User: The target is a DNA-binding NtrC family response regulator from Pseudoxanthomonas, possibly just one domain of it, and the binder is a nanobody. Residues are numbered straight along each chain, not by an antibody scheme.
Target: MEKVRRVLFVEDEPDIAEVVADALSSEGFEVCVAANGRDALELLHTGIPFDSVITDVSMPDGVSGIDVAHEAARLNPAAKIIVASGHQLGHLPQLPERFEFIPKPYRLMGLLNAIS
Starting nanobody: EVQLVESGGGLVQTGGSLRLSCTASGSILSFYEMGWYRQVPGTQYELVAGIIYIGNTYYEDSVKGRFTISRDNAKNTLYLQMNSLKPEDTGMYYCAGLSFRGGGLSWGQGTQVTVSS

A model of the two together, with the target as the first chain:
């Protein structure tokens, strides 16, 4: 990882958010964390360019991770979009083929490969 | 910093078994994720098997059904039971852990596994 890559990471569980953000930072990523979909959308709308977006599907403020993923894809068609859920893929709304799904709990050793 | 020390490697013939151990200097419950990596010299490290803090396990496809990762929380030890070993399983095996408290990946010093034809 020879250049800084910026990641928007959306996770409402603070302890999980901290361990995941630390793992990403240790690998050289610049991580912005949002605790809910509303804050994630606000960050996206500041014009900060994110190379990758990782978002939990279910969040407490009524804005889903899928909504965040769609907005991120609209604002930056080249961004890597990763959707995370504790549900099996078949129980989720149909996702665009460009979105990548990962299961929770995060396999952190595998997550870093997904956003690289 | 929790230190990890591997043991149990050795020379075994094709079809044989080995059990690797990784003893932590502190509680393995401090790790979000632990796993076993392997490397043939001159190649990239390959994640072989992992265990997440709630107990979920996962395996690299080439070892599924042959290897089993497990842990003994009372002994602060992670295990890798390796059955039906093949020459391509030969390599240096490393225990690794990713702490809840941050600091990146902790690695052991490795234990050699050699599978003869």
């Amino acid at each position: 990882m020879e250049k800084v890559r910026r990641v928007l990471f959306v996770e409402d569980e603070p302890d999980i958010a901290e361990v995941v953000a630390d793992a990403l930072s240790s690998e050289g990523f610049e991580v912005c964390v949002a605790a809910n979909g509303r804050d994630a959308l606000e960050l996206l709308h500041t014009g900060i360019p994110f190379d990758s977006v990782i978002t939990d599907v279910s969040m407490p403020d009524g804005v889903s991770g899928i909504d965040v993923a769609h907005e991120a894809a609209r604002l930056n068609p080249a961004a890597k979009i990763i959707v995370a859920s504790g549900h099996q893929l078949g129980h989720l709304p149909q996702l665009p083929e460009r979105f990548e799904f990962i299961p929770k709990p995060y396999r952190l050793m595998g997550l870093l490969n997904a956003i690289s | 910093e929790v230190q990890l020390v591997e043991s149990g490697g050795g020379l075994v013939q094709t079809g044989g078994s080995l059990r690797l151990s990784c003893t932590a200097s502190g509680s393995i419950l401090s790790f979000y994720e632990m796993g076993w990596y392997r490397q043939v010299p001159g190649t990239q490290y390959e994640l072989v098997a992992g265990i997440i803090y709630i107990g979920n396990t996962y395996y690299e496809d080439s070892v599924k059904g042959r290897f089993t990762i497990s842990r003994d929380n009372a002994k602060n030890t992670l295990y890798l039971q390796m059955n039906s070993l093949k020459p391509e399983d030969t390599g240096m095996y490393y225990c690794a852990g990713l702490s809840f408290r941050g600091g990146g990946l902790s690695w052991g010093q490795g234990t050699q596994v050699t599978v003869s034809s």
Where does the nanobody sit, and what holds it there?

Advisor: The modelled site joins two parts of the target. One is a helical face with I16, V19 and D22; the other is a loop, P105, Y106 and R107, running into a helix that begins with L108 and M109. It is mostly greasy, with charge at D22 and R107.

All three binder loops take part. In CDR1, Y32 lies against V19, Y106 and L108 and hydrogen-bonds to the backbone of Y106, while E33 bonds to the backbone of L108 and M109. In CDR2, I52 covers P105 and R107, I54 and N56 touch P105, Y53 meets I16 and Y58 meets R107. In CDR3, L98 rests on L108, and the backbone of G103 bonds to D22. Framework residues Y37 and L47 press on M109. Every effect on binding described here comes out of a structure prediction model; none was measured in a laboratory.

User: Take Y32→R + I54→L, one mutation in CDR1 and one in CDR2. How does that design do?

Advisor: The predicted effect is strongly negative, so the working design stays as it was. Y32 had a broad greasy contact plus a hydrogen bond, and I54 touched the target's P105; the model finds no reliable placement for either replacement. Arginine brings charge but no aromatic ring, which probably suits the V19 and L108 surface poorly. The pair can't be split here, so the leucine's share is unknown.

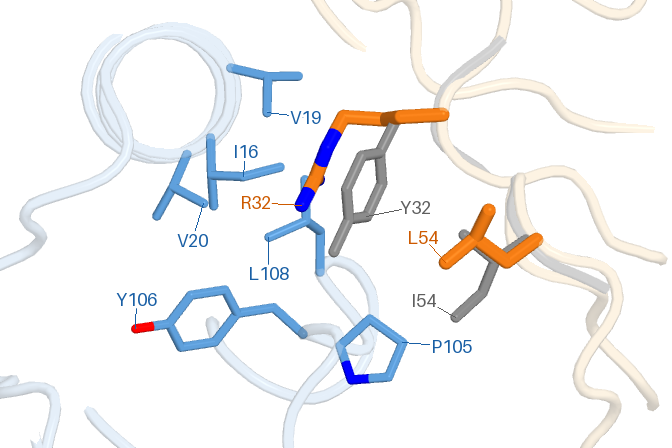
Y32→R + I54→L, with the old side chains gray, the new ones orange and the target's residues, including V19, P105, Y106 and L108, blue. Throughout, dashed lines are the polar contacts of just the one model drawn; a bond that most other predictions lack is treated as absent in the text.

User: What about Y58→F + F100→N, in CDR2 and CDR3?

Advisor: This design is inferior by the score, and neither mutation is kept. Y58 lay against the target's R107, and F100 only grazed V19; both new side chains are placed without confidence. Phenylalanine lacks tyrosine's hydroxyl, and asparagine swaps an aromatic ring for a small polar group beside a greasy residue. Either loss could matter, and the design doesn't show which does.

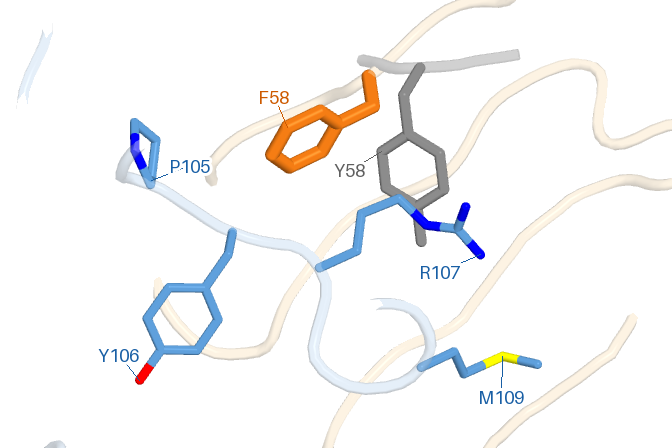
Y58→F beside the target's P105, Y106, R107 and M109.

User: And L98→M, a single mutation in CDR3?

Advisor: The calculation disfavors it, and L98 remains. Leucine rested on the target's L108, whereas the methionine has no dependable position. Both are greasy, so the difference may lie in methionine's longer, more flexible chain.

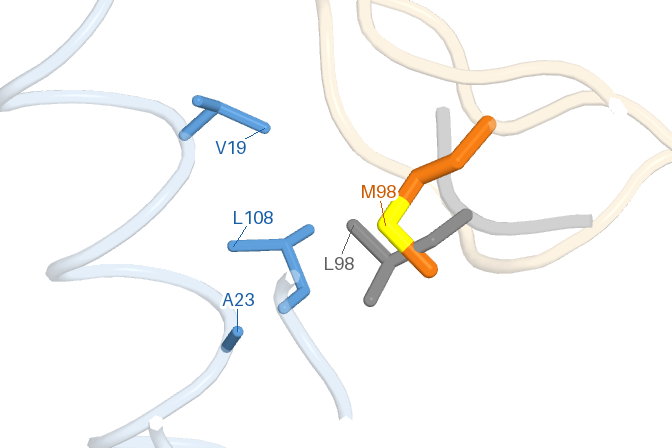
L98→M near the target's V19, A23 and L108.

User: Now I52→D + G102→R, which puts a negative charge in CDR2 and a positive one in CDR3.

Advisor: It is a poorer predicted binder, so both mutations are dropped. I52 covered the target's P105 and R107, and G102 sat at the edge of D22. On paper each new charge faces an opposite one, yet the model places neither side chain with confidence. Perhaps the greasy cover over P105 is worth more than a possible charge pair, though the two mutations aren't separated.

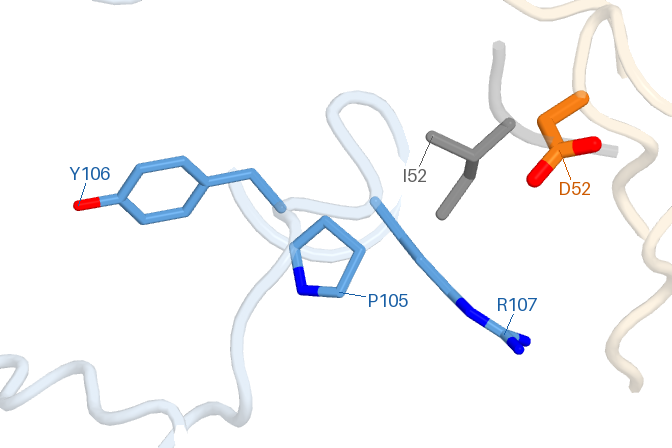
I52→D facing the target's P105, Y106 and R107.

User: How does A96→W fare, at the start of CDR3?

Advisor: Its predicted effect is negative, and A96 stays. The alanine just brushes the target's M109, and the tryptophan gets no trustworthy placement there. The likely reason is size: a very large ring system replaces a single methyl group.

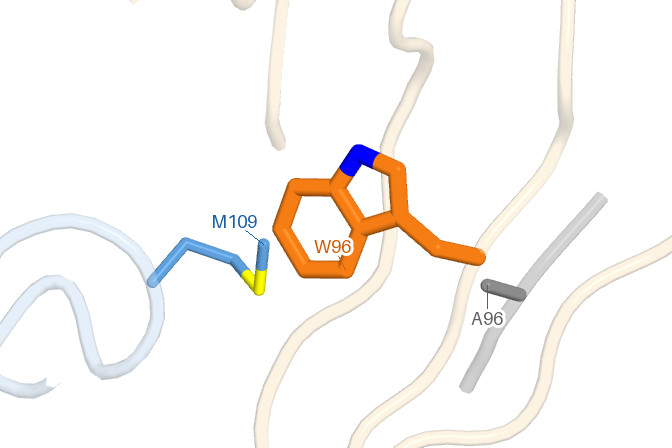
A96→W next to the target's M109.

User: Consider I54→T + L98→I, in CDR2 and CDR3.

Advisor: This design is superior by the score, and both mutations are carried forward. T54 still touches the target's P105, as I54 did. I98 keeps the contact with L108 and adds M109, and the binder's L105, itself unchanged, now reaches M109 too. Isoleucine is the same size as leucine but differently shaped, which may fit this patch better. Since the two mutations arrive together, neither can claim the gain.

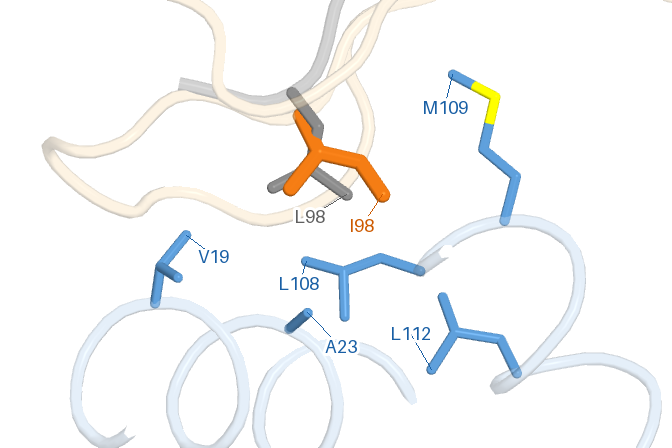
L98→I among the target's V19, A23, L108, M109 and L112.

User: On that working design, what does G103→S do?

Advisor: Essentially nothing: the calculation neither favors nor disfavors it, and G103 is kept. The glycine's backbone hydrogen bond to the target's D22 disappears from the model, and the serine makes no lasting contact instead. The contacts alone would suggest a loss, so they don't explain the level result.

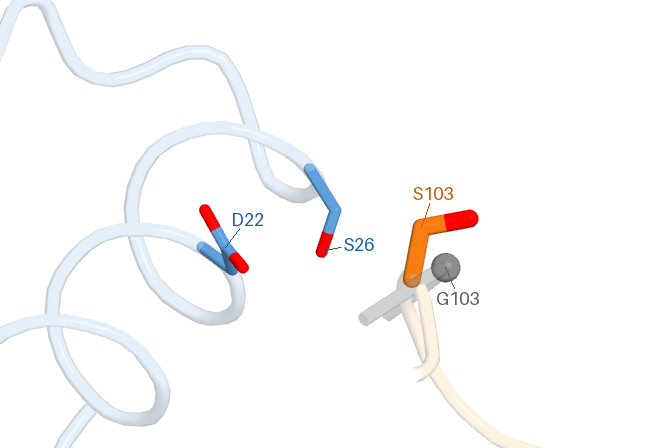
G103→S near the target's D22 and S26.

User: Then G97→Y, right beside I98?

Advisor: It is a better predicted binder, and Y97 joins the working design. The contacts don't account for this. G97 only skimmed the target's M109, and Y97 has no consistent contact at all. Glycine is the most flexible residue, so replacing it might steady the loop, but that is a guess.

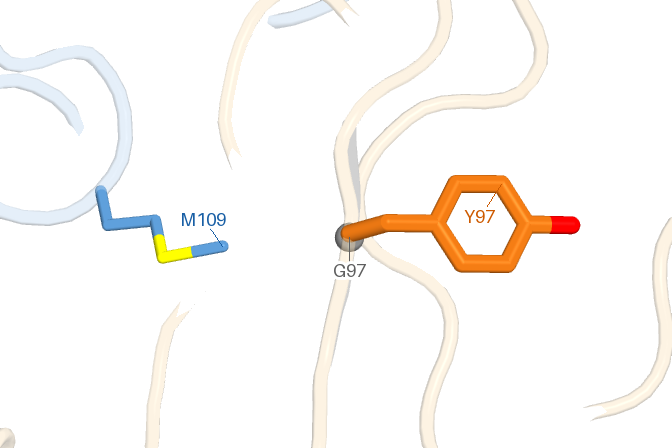
G97→Y near the target's M109.

User: What happens with N56→S in CDR2?

Advisor: The score puts this design below the working one, which keeps N56. Asparagine lay against the target's P105; serine, also polar but shorter, has no steady contact. Lost reach is the simplest reading.

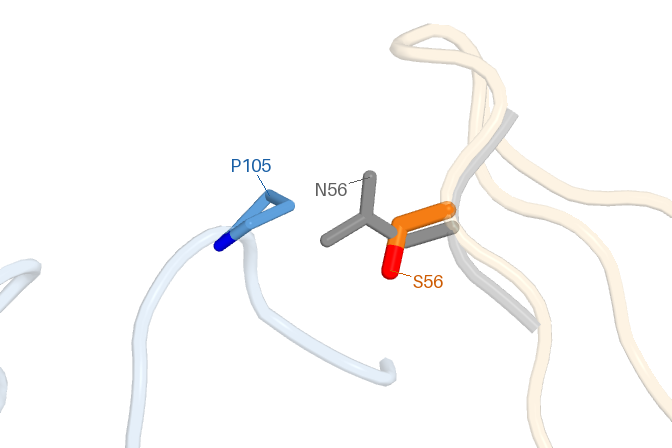
N56→S beside the target's P105.

User: Suppose position 98 gets its leucine back: I98→L, with T54 and Y97 left in place.

Advisor: The calculation disfavors that heavily, so I98 stays. Isoleucine rests on the target's L108, while the leucine can't be placed with confidence. This isolates position 98 in the present design: two side chains of equal size and greasiness score far apart, which points to shape. It doesn't settle how much I54→T contributed earlier.

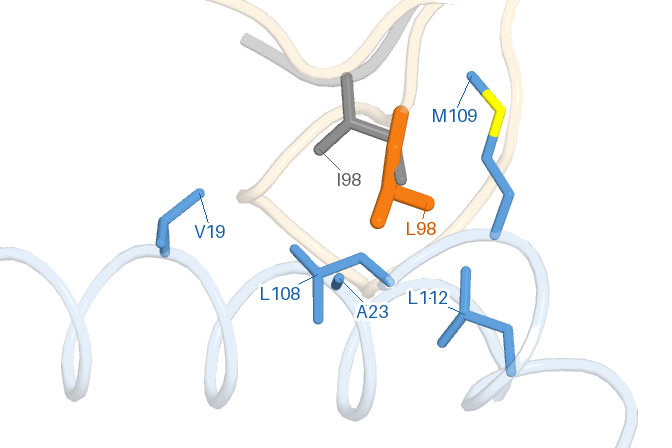
I98→L among the target's V19, A23, L108, M109 and L112.

User: And M34→V + I98→M, in CDR1 and CDR3?

Advisor: A much poorer predicted binder, and neither mutation is kept. Here the contacts look healthy: M98 touches the target's L108 and also M109, where I98 had L108 alone. Position 34 has no steady target contact before or after. So the contacts don't explain the drop, and the two mutations can't be told apart. More contact is evidently no guarantee of a better score.

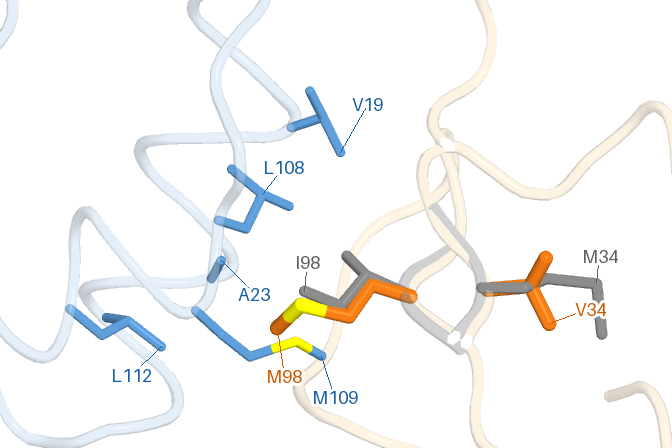
I98→M + M34→V, with the target's V19, A23, L108, M109 and L112.

User: Y32→V makes CDR1 smaller but keeps it greasy. What is the result?

Advisor: The predicted effect is strongly negative, and Y32 stays. The tyrosine covers the target's V19 and L108 and hydrogen-bonds to the backbone of Y106; the valine finds no confident position. Valine is greasy but has neither ring nor hydroxyl, so greasiness alone appears insufficient. This time the mutation stands alone, so the loss belongs to position 32.

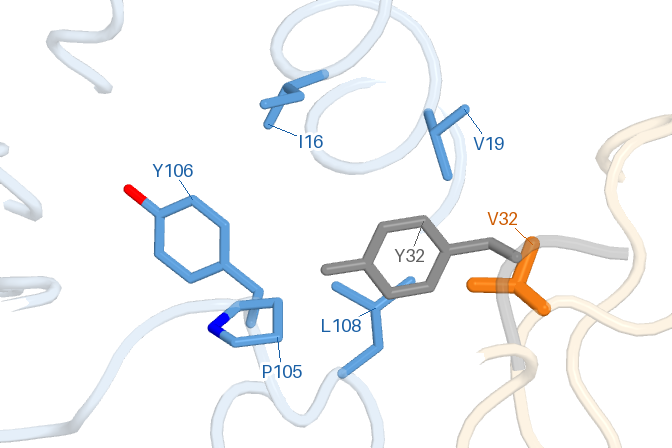
Y32→V near the target's I16, V19, P105, Y106 and L108.

User: I52→Y goes the other way, adding a large aromatic ring in CDR2.

Advisor: It falls far behind by the score, and I52 remains. Isoleucine covers the target's P105 and R107, but the model can't settle the tyrosine there. The added bulk is the probable problem, in a place that a mid-sized side chain already fills.

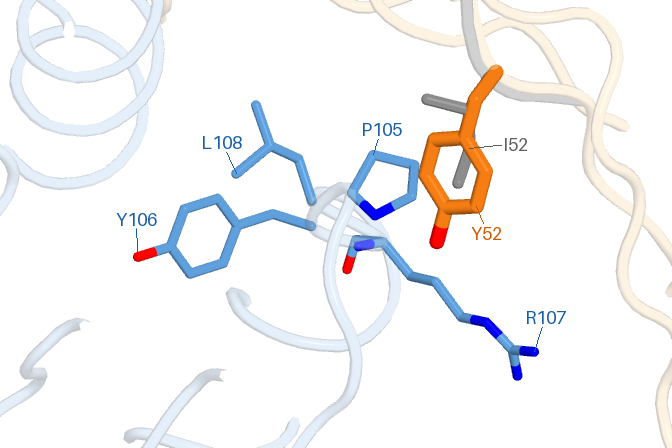
I52→Y against the target's P105, Y106, R107 and L108.

User: How about I98→V, a slightly smaller side chain of similar shape?

Advisor: Much inferior by the score, so I98 is retained. The contact moves: isoleucine rests on the target's L108, valine on M109 instead. Valine is one carbon shorter, and that small loss of reach may be enough to give up L108.

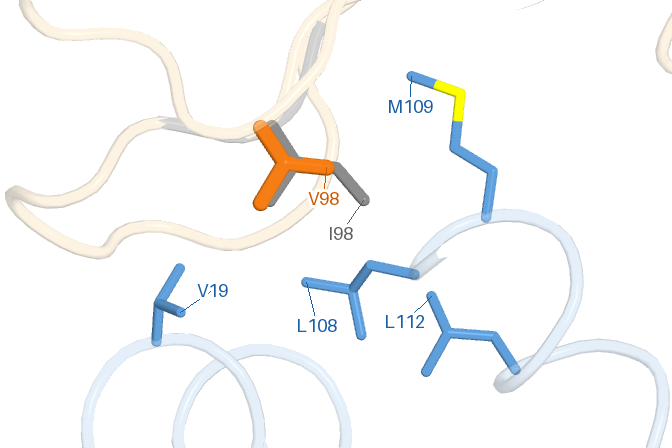
I98→V beside the target's V19, L108, M109 and L112.

User: And A96→L, at the base of CDR3?

Advisor: The calculation strongly disfavors it, and A96 stays. The whole predicted pose shifts: L96 ends up grazing the target's T46, outside the original site, and G103 loses its backbone hydrogen bond to D22. Leucine is much bulkier than alanine, so crowding is a fair inference.

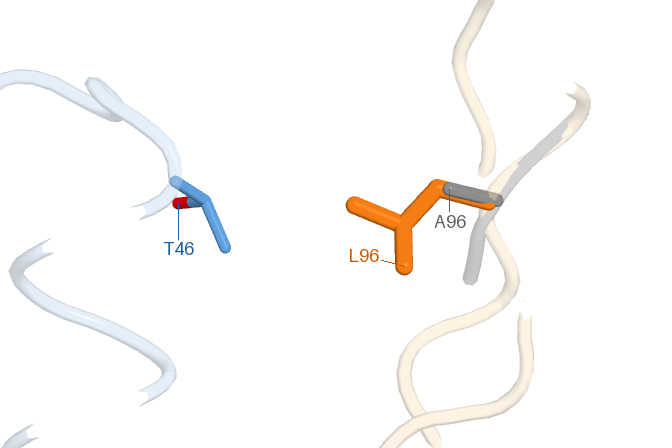
A96→L, with the target's T46 close to the new side chain.

User: Try I52→T + G103→S together.

Advisor: That design is a far poorer predicted binder, and neither mutation is adopted. I52 gives up its place over the target's P105 and R107, G103 its backbone bond to D22, and both replacements are placed without confidence. Threonine is smaller and more polar than isoleucine, which could weaken the greasy contact. G103→S was neutral in an earlier design, so suspicion leans toward position 52, but this pair can't prove it.

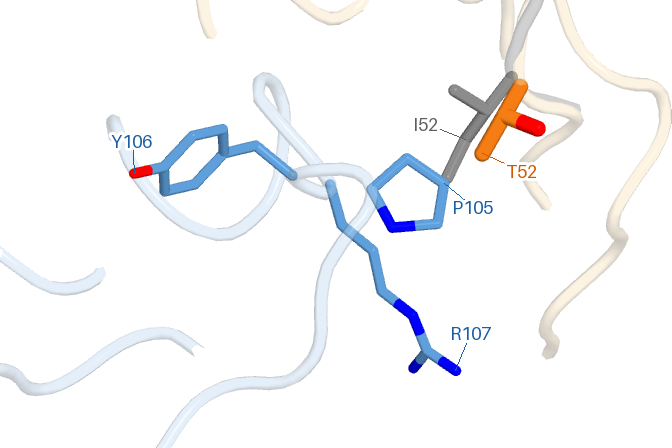
I52→T near the target's P105, Y106 and R107.

User: Then I52→T by itself?

Advisor: The predicted effect is again strongly negative, so I52 stays. The same contacts with the target's P105 and R107 are at stake, and the threonine again lacks a confident position. With G103 untouched, I52→T is enough to cause a large loss, consistent with a need for a greasy side chain here.

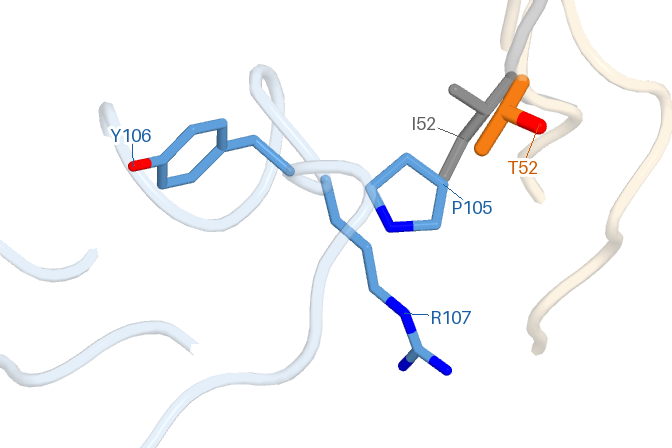
I52→T alone, facing the target's P105, Y106 and R107.

User: L29→S is in CDR1, away from the contacts. Does it matter?

Advisor: Yes, the calculation favors it, and S29 enters the working design. Neither the leucine nor the serine has a steady contact with the target, so the interface offers no explanation. The mutation trades a greasy side chain for a small polar one, and any benefit would have to be indirect.

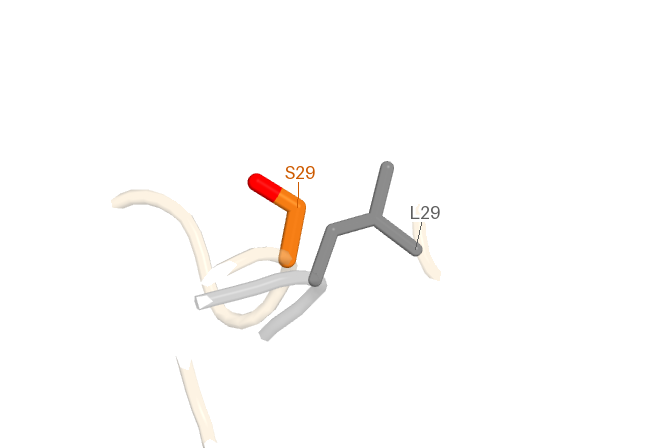
L29→S, with no target residue close enough to be drawn.

User: And N56→S on this working design, which now has S29?

Advisor: No real change by the score, so N56 is kept. Before S29 came in, the same mutation was unfavorable. Here N56 merely skims the target's P105, and S56 has no steady contact, so there is little left to lose. A mutation's predicted effect can depend on the design around it.

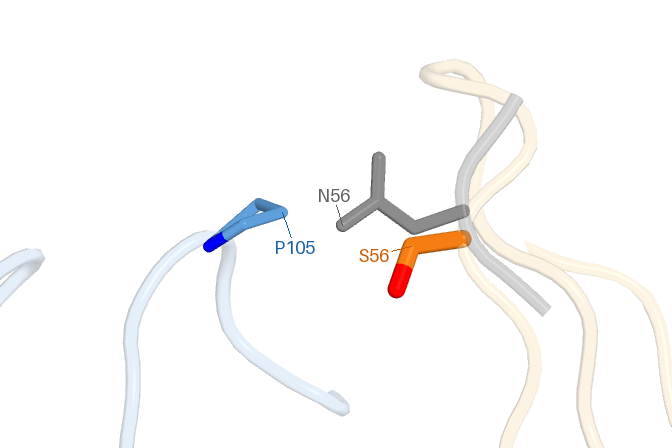
N56→S near the target's P105.

User: Which design comes out on top, and how does it compare with the start?

Advisor: The best is the working design with L29→S, I54→T, G97→Y and L98→I, and it is far superior to the start by the score.
Final nanobody: EVQLVESGGGLVQTGGSLRLSCTASGSISSFYEMGWYRQVPGTQYELVAGIIYTGNTYYEDSVKGRFTISRDNAKNTLYLQMNSLKPEDTGMYYCAYISFRGGGLSWGQGTQVTVSS
The model is confident of its interface. I98 rests on the target's L108 and M109, L105 on M109, and F100 on I16 and V19. The backbones of G103 and G104 both bond to D22, while Y32, E33 and I52 keep their original roles.

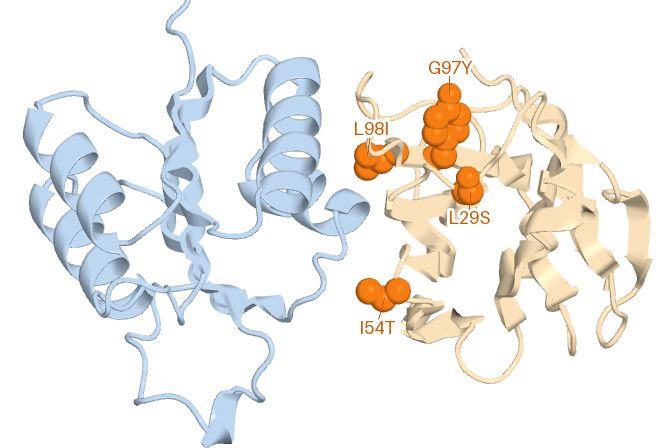
The whole final complex, target pale blue and binder pale orange, with the mutated side chains as orange spheres.

User: So what does this target want from a binder?

Advisor: The predictions favor an aromatic residue with a hydroxyl at position 32, set against V19, Y106 and L108; arginine, in a pair, and valine, alone, both score far worse. They favor a mid-sized greasy residue at 52, over P105 and R107: threonine and tyrosine each fail alone, and aspartate fails in a pair. Position 98, facing L108 and M109, is the most exacting. Isoleucine scores above leucine and valine, and methionine does poorly too.

Position 96 should stay small, since tryptophan and leucine both hurt. Threonine is accepted at 54, though its own share of the gain is unknown. Position 56 matters less in the final design than it did earlier, and G103 tolerates serine alone in one design. Keeping Y58 and F100 is prudent, but they were only changed together. E33, Y37 and L47 look useful from their contacts, yet no mutation tests them.

What to avoid is bulk at 96, polar or oversized side chains at 52, and judging a design by contacts alone: Y97 and S29 both help in the predictions without steadily touching the target. Whether any of these designs really binds remains unknown.